Engineer: The target is ribonucleases P/MRP protein subunit POP7 from Saccharomyces cerevisiae.

Target sequence: MALKKNTHNKSTKRVTKHPSLKTLTHKQIHTTIFVKSTTPYVSALKRINKFLDSVHKQGSSYVAVLGMGKAVEKTLALGCHFQDQKNKKIEVYTKTIEVLDEVITEGQADIDMESDVEDDDKETQLKKRAVSGVELRIYV

Starting minibinder: QEFKIDLKKLPKIPKKLIKKGDGSLIRAIYILVAAAQGDKELAEKVAEIYNEYKDDKDEVRKALKDADIKDPAVKNFLYNLLFGDDDDQ

Computed backbone of the complex, before any changes:
Amino acid sequence: MALKKNTHNKSTKRVTKHPSLKTLTHKQIHTTIFVKSTTPYVSALKRINKFLDSVHKQGSSYVAVLGMGKAVEKTLALGCHFQDQKNKKIEVYTKTIEVLDEVITEGQADIDMESDVEDDDKETQLKKRAVSGVELRIYV
Amino acid sequence: QEFKIDLKKLPKIPKKLIKKGDGSLIRAIYILVAAAQGDKELAEKVAEIYNEYKDDKDEVRKALKDADIKDPAVKNFLYNLLFGDDDDQ
């Protein structure tokens, strides 16, 4: 049975790859936390504390917390917590990063032919966009 | 373009902005503009523009231009904060 499409409505799903415009060093991977707007505040606190306990083993004097877009308020609130309640040295910088989106286009390559060649016919494009937020540095 | 935010100078967010819907992004906008410009009236105006017109990006963009944000780094940062991030999920 052929499913007839009467519009140019492609099912486009934006899949954001890791927001990494520069290659993170091995040290940075283990000392950097990305906070999303959906990340529970308490979960972020626990993860930051865990990274702080191990940051000296990575040769770093601070943990970096990146909060982009909608996550900025939460990230600033985390900074205030460590500054006011834990007496940590804190720095906050604005950041604008480029992210790569995998844009999957499903309607142009006979993707509606279900179960036959569906996965092999998907088209993927990489698109760049700028995202702004903050980098919070929490010093040991 | 990077600039530093001084957490000790973060202003209180006016209660009227807290009650106007999606408070998370409105608070972020208010805090960032106030910290970067030291101008609480401008920060409140920008946050109100976003809250009133957030469903119409062209109106928000026009209103932000009319708000006379003088620091280009702050202006570019706010633009990318508001219109560059569709995906933090």

Analyst: All structures and binding outcomes here are computed predictions, not measurements.

Engineer: What do the binder substitutions E2N and Y79F do?

Analyst: Loop residue E2 forms a salt bridge with target K95, while Y79 in helix 4 has no steady partner. Predicted affinity increases slightly, making this the working design. N2 rests against target T94 and F79 stays unengaged, but their effects cannot be separated.

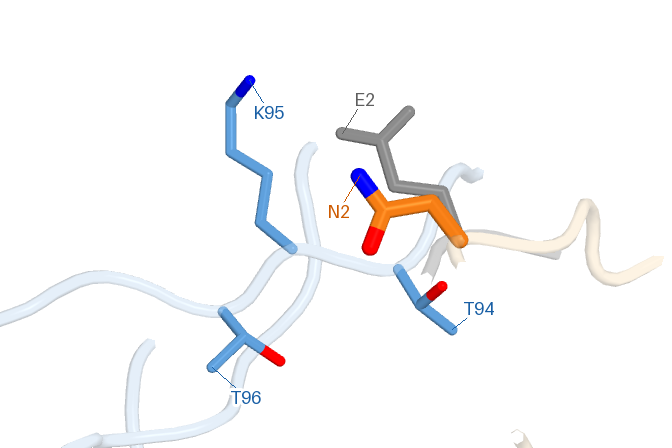
E2N near target T94, K95 and T96, with the old side chain gray, the new one orange and target residues blue. These views use one predicted model apiece and draw its polar contacts as dashes; the description keeps to bonds found in a majority of the models.

Engineer: What about K4I with S24N?

Analyst: Loop residue K4 touches target Y93 and pairs with E91, and S24 in helix 1 meets target E73. The variant underperforms in silico. I4 keeps only Y93, N24 grazes E73, and the pose shifts, breaking backbone pairing with target V92 and T94. That disruption may explain the loss.

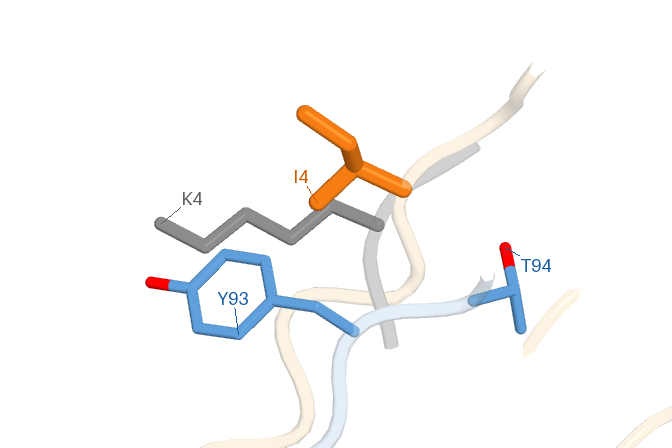
K4I beside target Y93 and T94, with the old binder laid onto the new pose.

Engineer: And L32I with E59K?

Analyst: Neither L32 in helix 1 nor E59 in helix 3 steadily contacts the target. The modelled interface improves, and both substitutions are kept. I32 brushes target V72, and binder L25 settles against target G69. Helix 1 may sit better, though these small changes explain little.

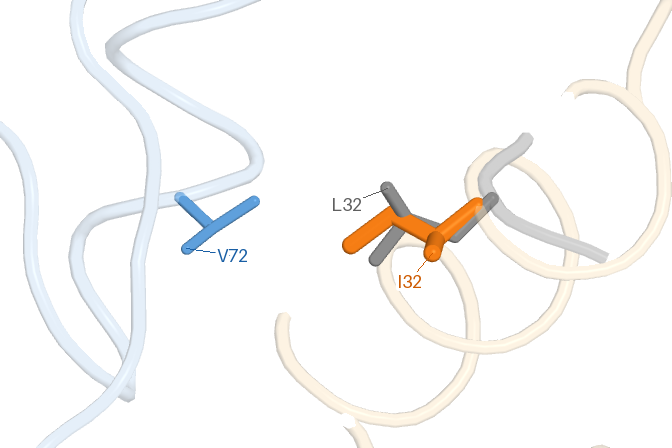
L32I beside target V72.

Engineer: How do the loop substitutions F3K and K8N fare?

Analyst: F3 lies against target T94 and pairs with its backbone, while K8 touches target Q83. This variant is predicted to bind worse. In a different pose, K3 keeps a hydrogen bond to T94 without the pairing or packing, and N8 only skims target I90, E91 and V92. Either substitution could be loosening this segment.

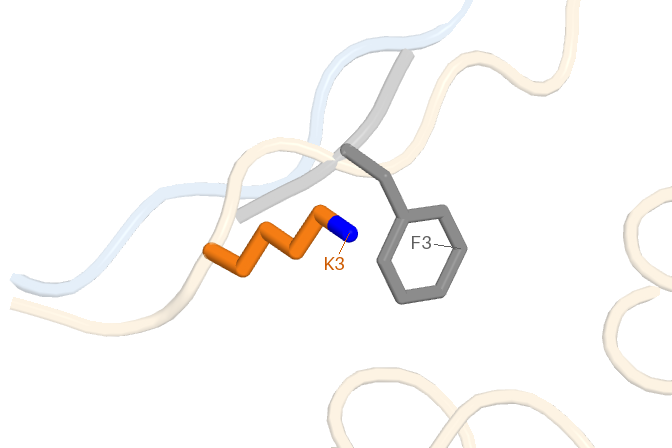
F3K, with the old binder superimposed on the new pose.

Engineer: Suppose helix 1 takes L25E and R27Y.

Analyst: L25 covers target G69 and K70, and R27 makes a salt bridge to target E73. Predicted affinity is about the same, so the working design stands. The pose shifts and E25 disengages, while Y27 lies along target E73, L76 and A77, hydrogen bonding to that helix's backbone. Gains and losses may cancel.

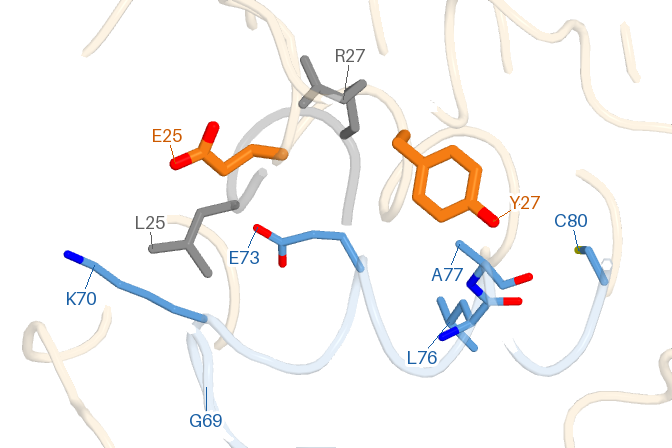
R27Y and L25E near target G69, K70, E73, L76 and A77.

Engineer: What happens with F77N and D85Q?

Analyst: F77 in helix 4 sits on target T94, S132 and G133. Loop residue D85 pairs with target R14, touches R129 and lies near the like-charged D101. Predicted affinity decreases sharply, and the pose is too uncertain to read contacts from. Losing the aromatic surface, the salt bridge or both could be responsible.

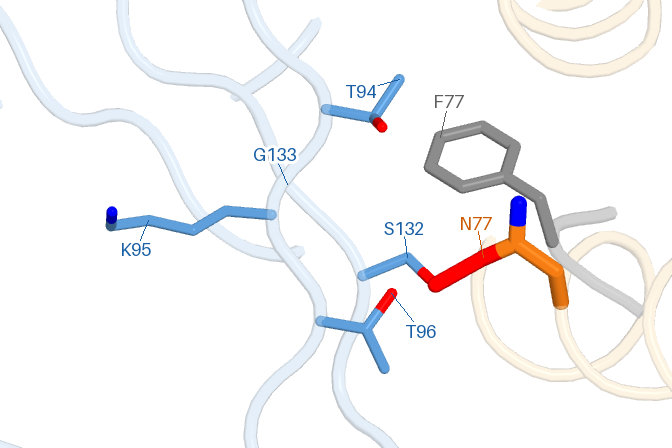
F77N near target T94, S132 and G133.

Engineer: And F3D with G38D?

Analyst: F3 has its packing and backbone pairing at target T94, whereas loop residue G38 has no lasting contact. The pair is predicted to impair binding. D3 hydrogen bonds to target T94 and T96, and D38 stays free. Binder I5 switches its backbone pairing from target V92 to T94, suggesting that the segment slips into a less favorable register.

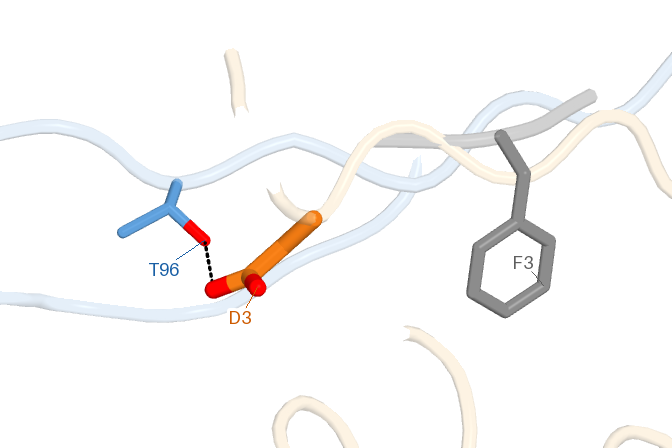
F3D near target T96, with the old binder overlaid on the new pose.

Engineer: What does F3I do alongside F79Y?

Analyst: F3 again starts on target T94, and F79 has no steady partner. The modelled interface deteriorates. I3 preserves the T94 contacts and Y79 remains unengaged, so the local contacts offer no explanation. Elsewhere, binder K4 loses its salt bridge to target E91.

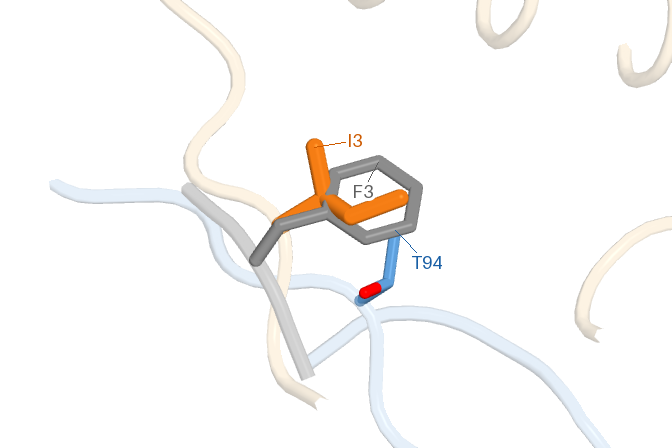
F3I beside target T94.

Engineer: How about R27N with D87Q?

Analyst: R27 pairs with target E73, while loop residue D87 has no stable contact. The variant performs comparably in silico and is not carried forward. N27 hydrogen bonds to E73, and the Q87 backbone bonds to target K70. A neutral polar contact may therefore suffice at binder position 27.

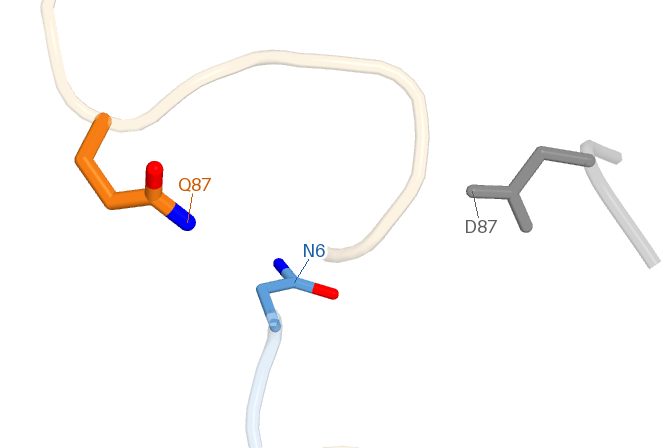
D87Q near target N6, with the old binder laid onto the new pose.

Engineer: What comes of F77Q and G84L?

Analyst: F77 covers target T94, S132 and G133, and loop residue G84 skims target R129, A130 and V131. Predicted affinity decreases. Q77 keeps only T94, adding a hydrogen bond, while L84 reaches target G69, V131 and S132. Both variants with an amide at position 77 lose ground, suggesting that this patch prefers a broad nonpolar ring, though neither isolates the substitution.

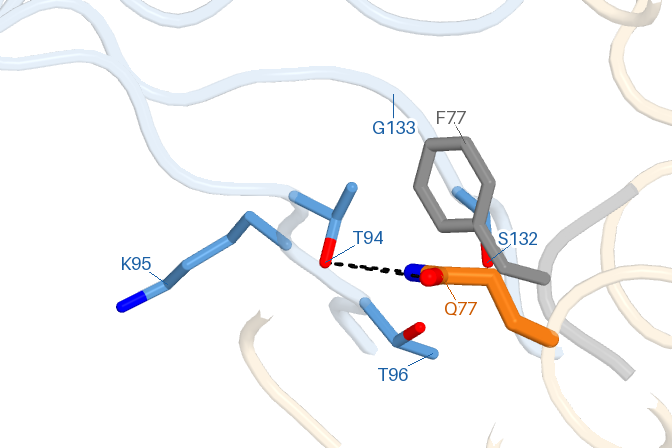
F77Q near target T94, S132 and G133.

Engineer: And K4Y alone?

Analyst: K4 forms a salt bridge with target E91 and leans on Y93. The variant is predicted to bind better and becomes the working design. Y4 keeps Y93 without the bridge, binder L7 gains target L76, and binder I32 engages target V72 and V134. The benefit may come from this wider hydrophobic packing.

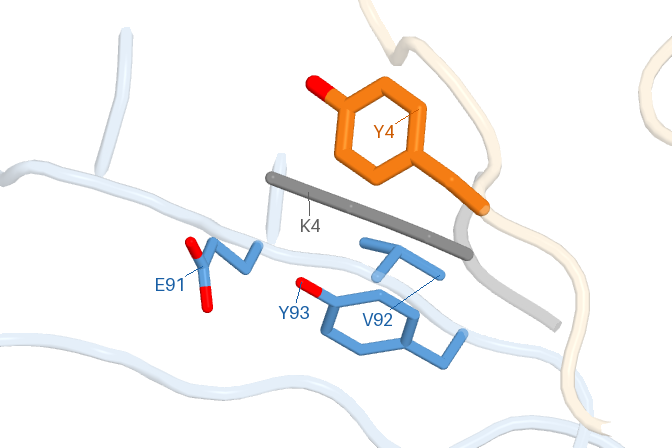
K4Y beside target E91, V92 and Y93.

Engineer: What if L7V is combined with D87Q?

Analyst: Loop residue L7 nestles among target L76, G79, C80 and V92, while D87 is unengaged. This underperforms in silico. V7 keeps C80 and V92 and adds target I90, but loses L76 and G79, and Q87 finds no steady partner. Valine may be too short to fill the space between the target's helix and strand.

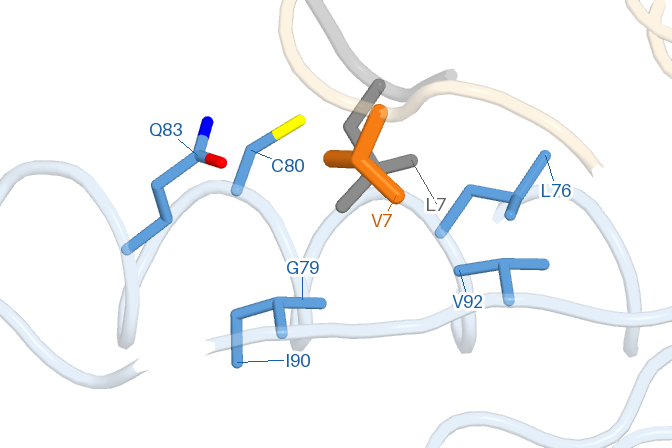
L7V among target L76, G79, C80, I90 and V92.

Engineer: How do F3Q and Y4L compare with the working design?

Analyst: F3 now holds target T94 through backbone hydrogen bonds, and Y4 rests on target Y93. The modelled interface deteriorates markedly. Q3 and L4 retain those contacts, but the pose shifts: binder I5 loses both pairing and packing with target V92, and binder L7 leaves target L76. The damage seems to be indirect.

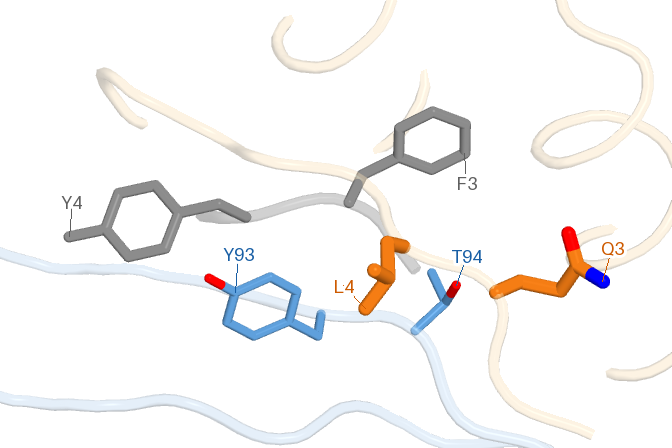
F3Q and Y4L near target Y93 and T94, with the old binder overlaid on the new pose.

Engineer: What about I5L by itself?

Analyst: Loop residue I5 meets target V92 through both backbone and side chain. Predicted affinity probably decreases, so isoleucine stays. L5 keeps those contacts and adds target T94, but binder L7 loses target L76, and binder I32 loses target V72 and V134. Leucine's different branching may disturb the surrounding fit.

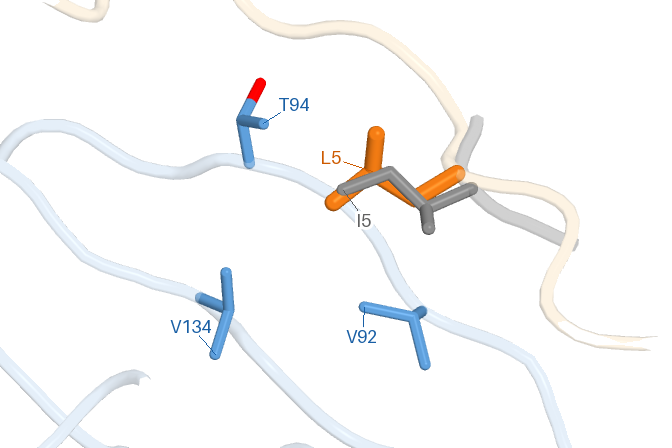
I5L near target V92, T94 and V134.

Engineer: And Y4K with K75R?

Analyst: Y4 lies against target Y93, and K75 in helix 4 has no steady contact. The variant slightly outperforms the working design in silico and replaces it. K4 still touches Y93, and R75 stays unengaged. The contacts do not explain the gain, and since K4Y alone is favorable, the return to lysine cannot simply take the credit.

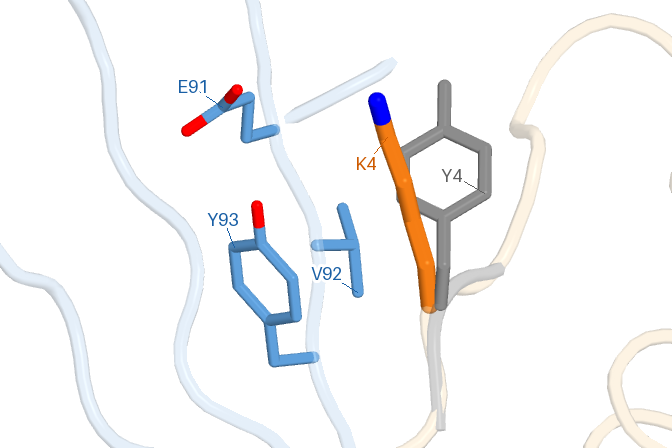
Y4K beside target E91, V92 and Y93.

Engineer: What does K4Y do together with A28Y?

Analyst: K4 touches target Y93, and A28 in helix 1 sits against target V72. The pair is predicted to impair binding severely, and no reliable pose emerges. Because K4Y is favorable in the earlier background, A28Y is the likelier cause. A tyrosine ring probably cannot fit where alanine's methyl group does.

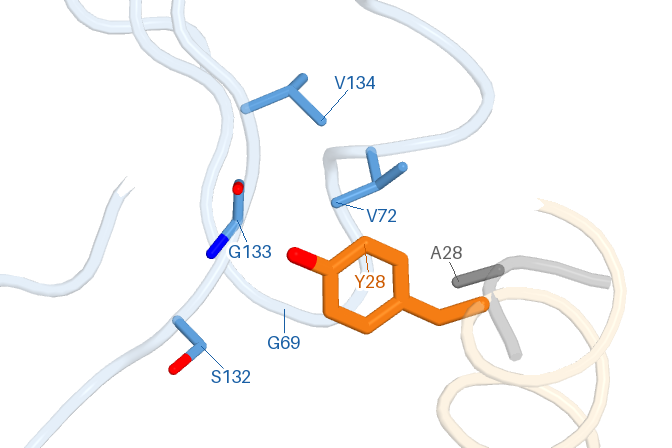
A28Y near target G69, V72, G133 and V134.

Engineer: How does I5H fare?

Analyst: I5 pairs with the backbone of target V92 and presses against that residue. The variant is predicted to bind far worse. H5 keeps the pairing but loses the packing, and binder F3 loses its backbone pairing with target T94. A polar ring seems poorly suited to this hydrophobic spot.

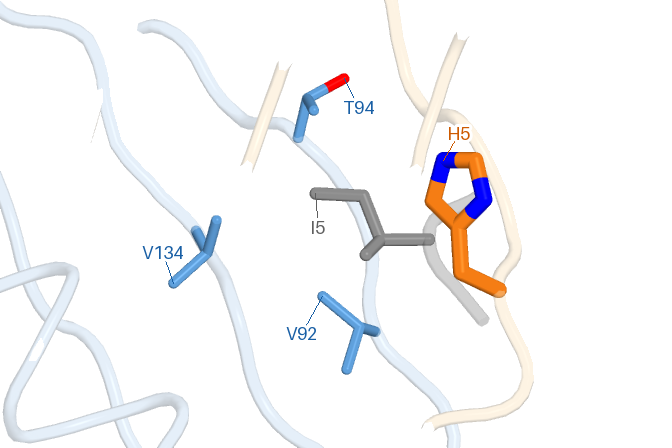
I5H near target V92, T94 and V134.

Engineer: Which design is best overall?

Analyst: The one carrying E2N, L32I, E59K, K75R and Y79F, with lysine restored at position 4. It is predicted to bind far better than the start, with moderate confidence in the modelled interface.

Final sequence: QNFKIDLKKLPKIPKKLIKKGDGSLIRAIYIIVAAAQGDKELAEKVAEIYNEYKDDKDKVRKALKDADIKDPAVRNFLFNLLFGDDDDQ

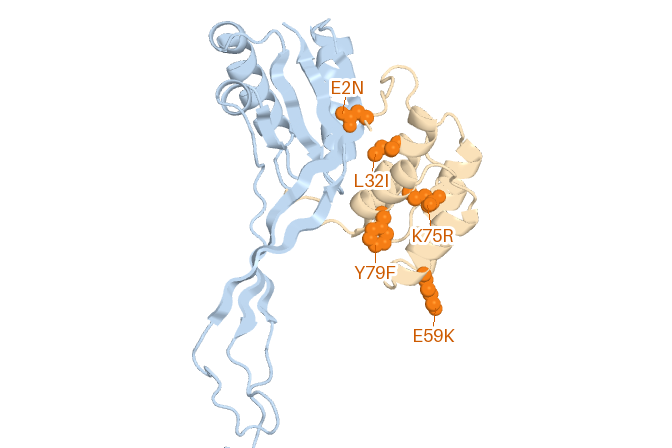
The final complex, with the target pale blue, the binder pale orange and side chains that differ from the start as orange spheres.

Engineer: So what does this target want from a binder?

Analyst: The predictions favor an extended segment whose backbone pairs with target T94 and V92 through binder positions 3 and 5. They prefer isoleucine at 5 and, judging from paired substitutions, phenylalanine at 3 and leucine at 7, which reaches the target helix at L76. Binder position 4 accepts lysine or tyrosine against target Y93, with no need for a salt bridge.

On the binder's helices, they appear to favor a small residue at 28 against target V72 and phenylalanine at 77 over target T94, S132 and G133, while position 27 seems tolerant. Binder I31 and L81 add nonpolar contacts but remain untested.

The predictions argue against histidine at 5 and, less directly, against polar side chains at 3 or 77, a shorter one at 7, bulk at 28, and changes that pull the paired backbone out of register.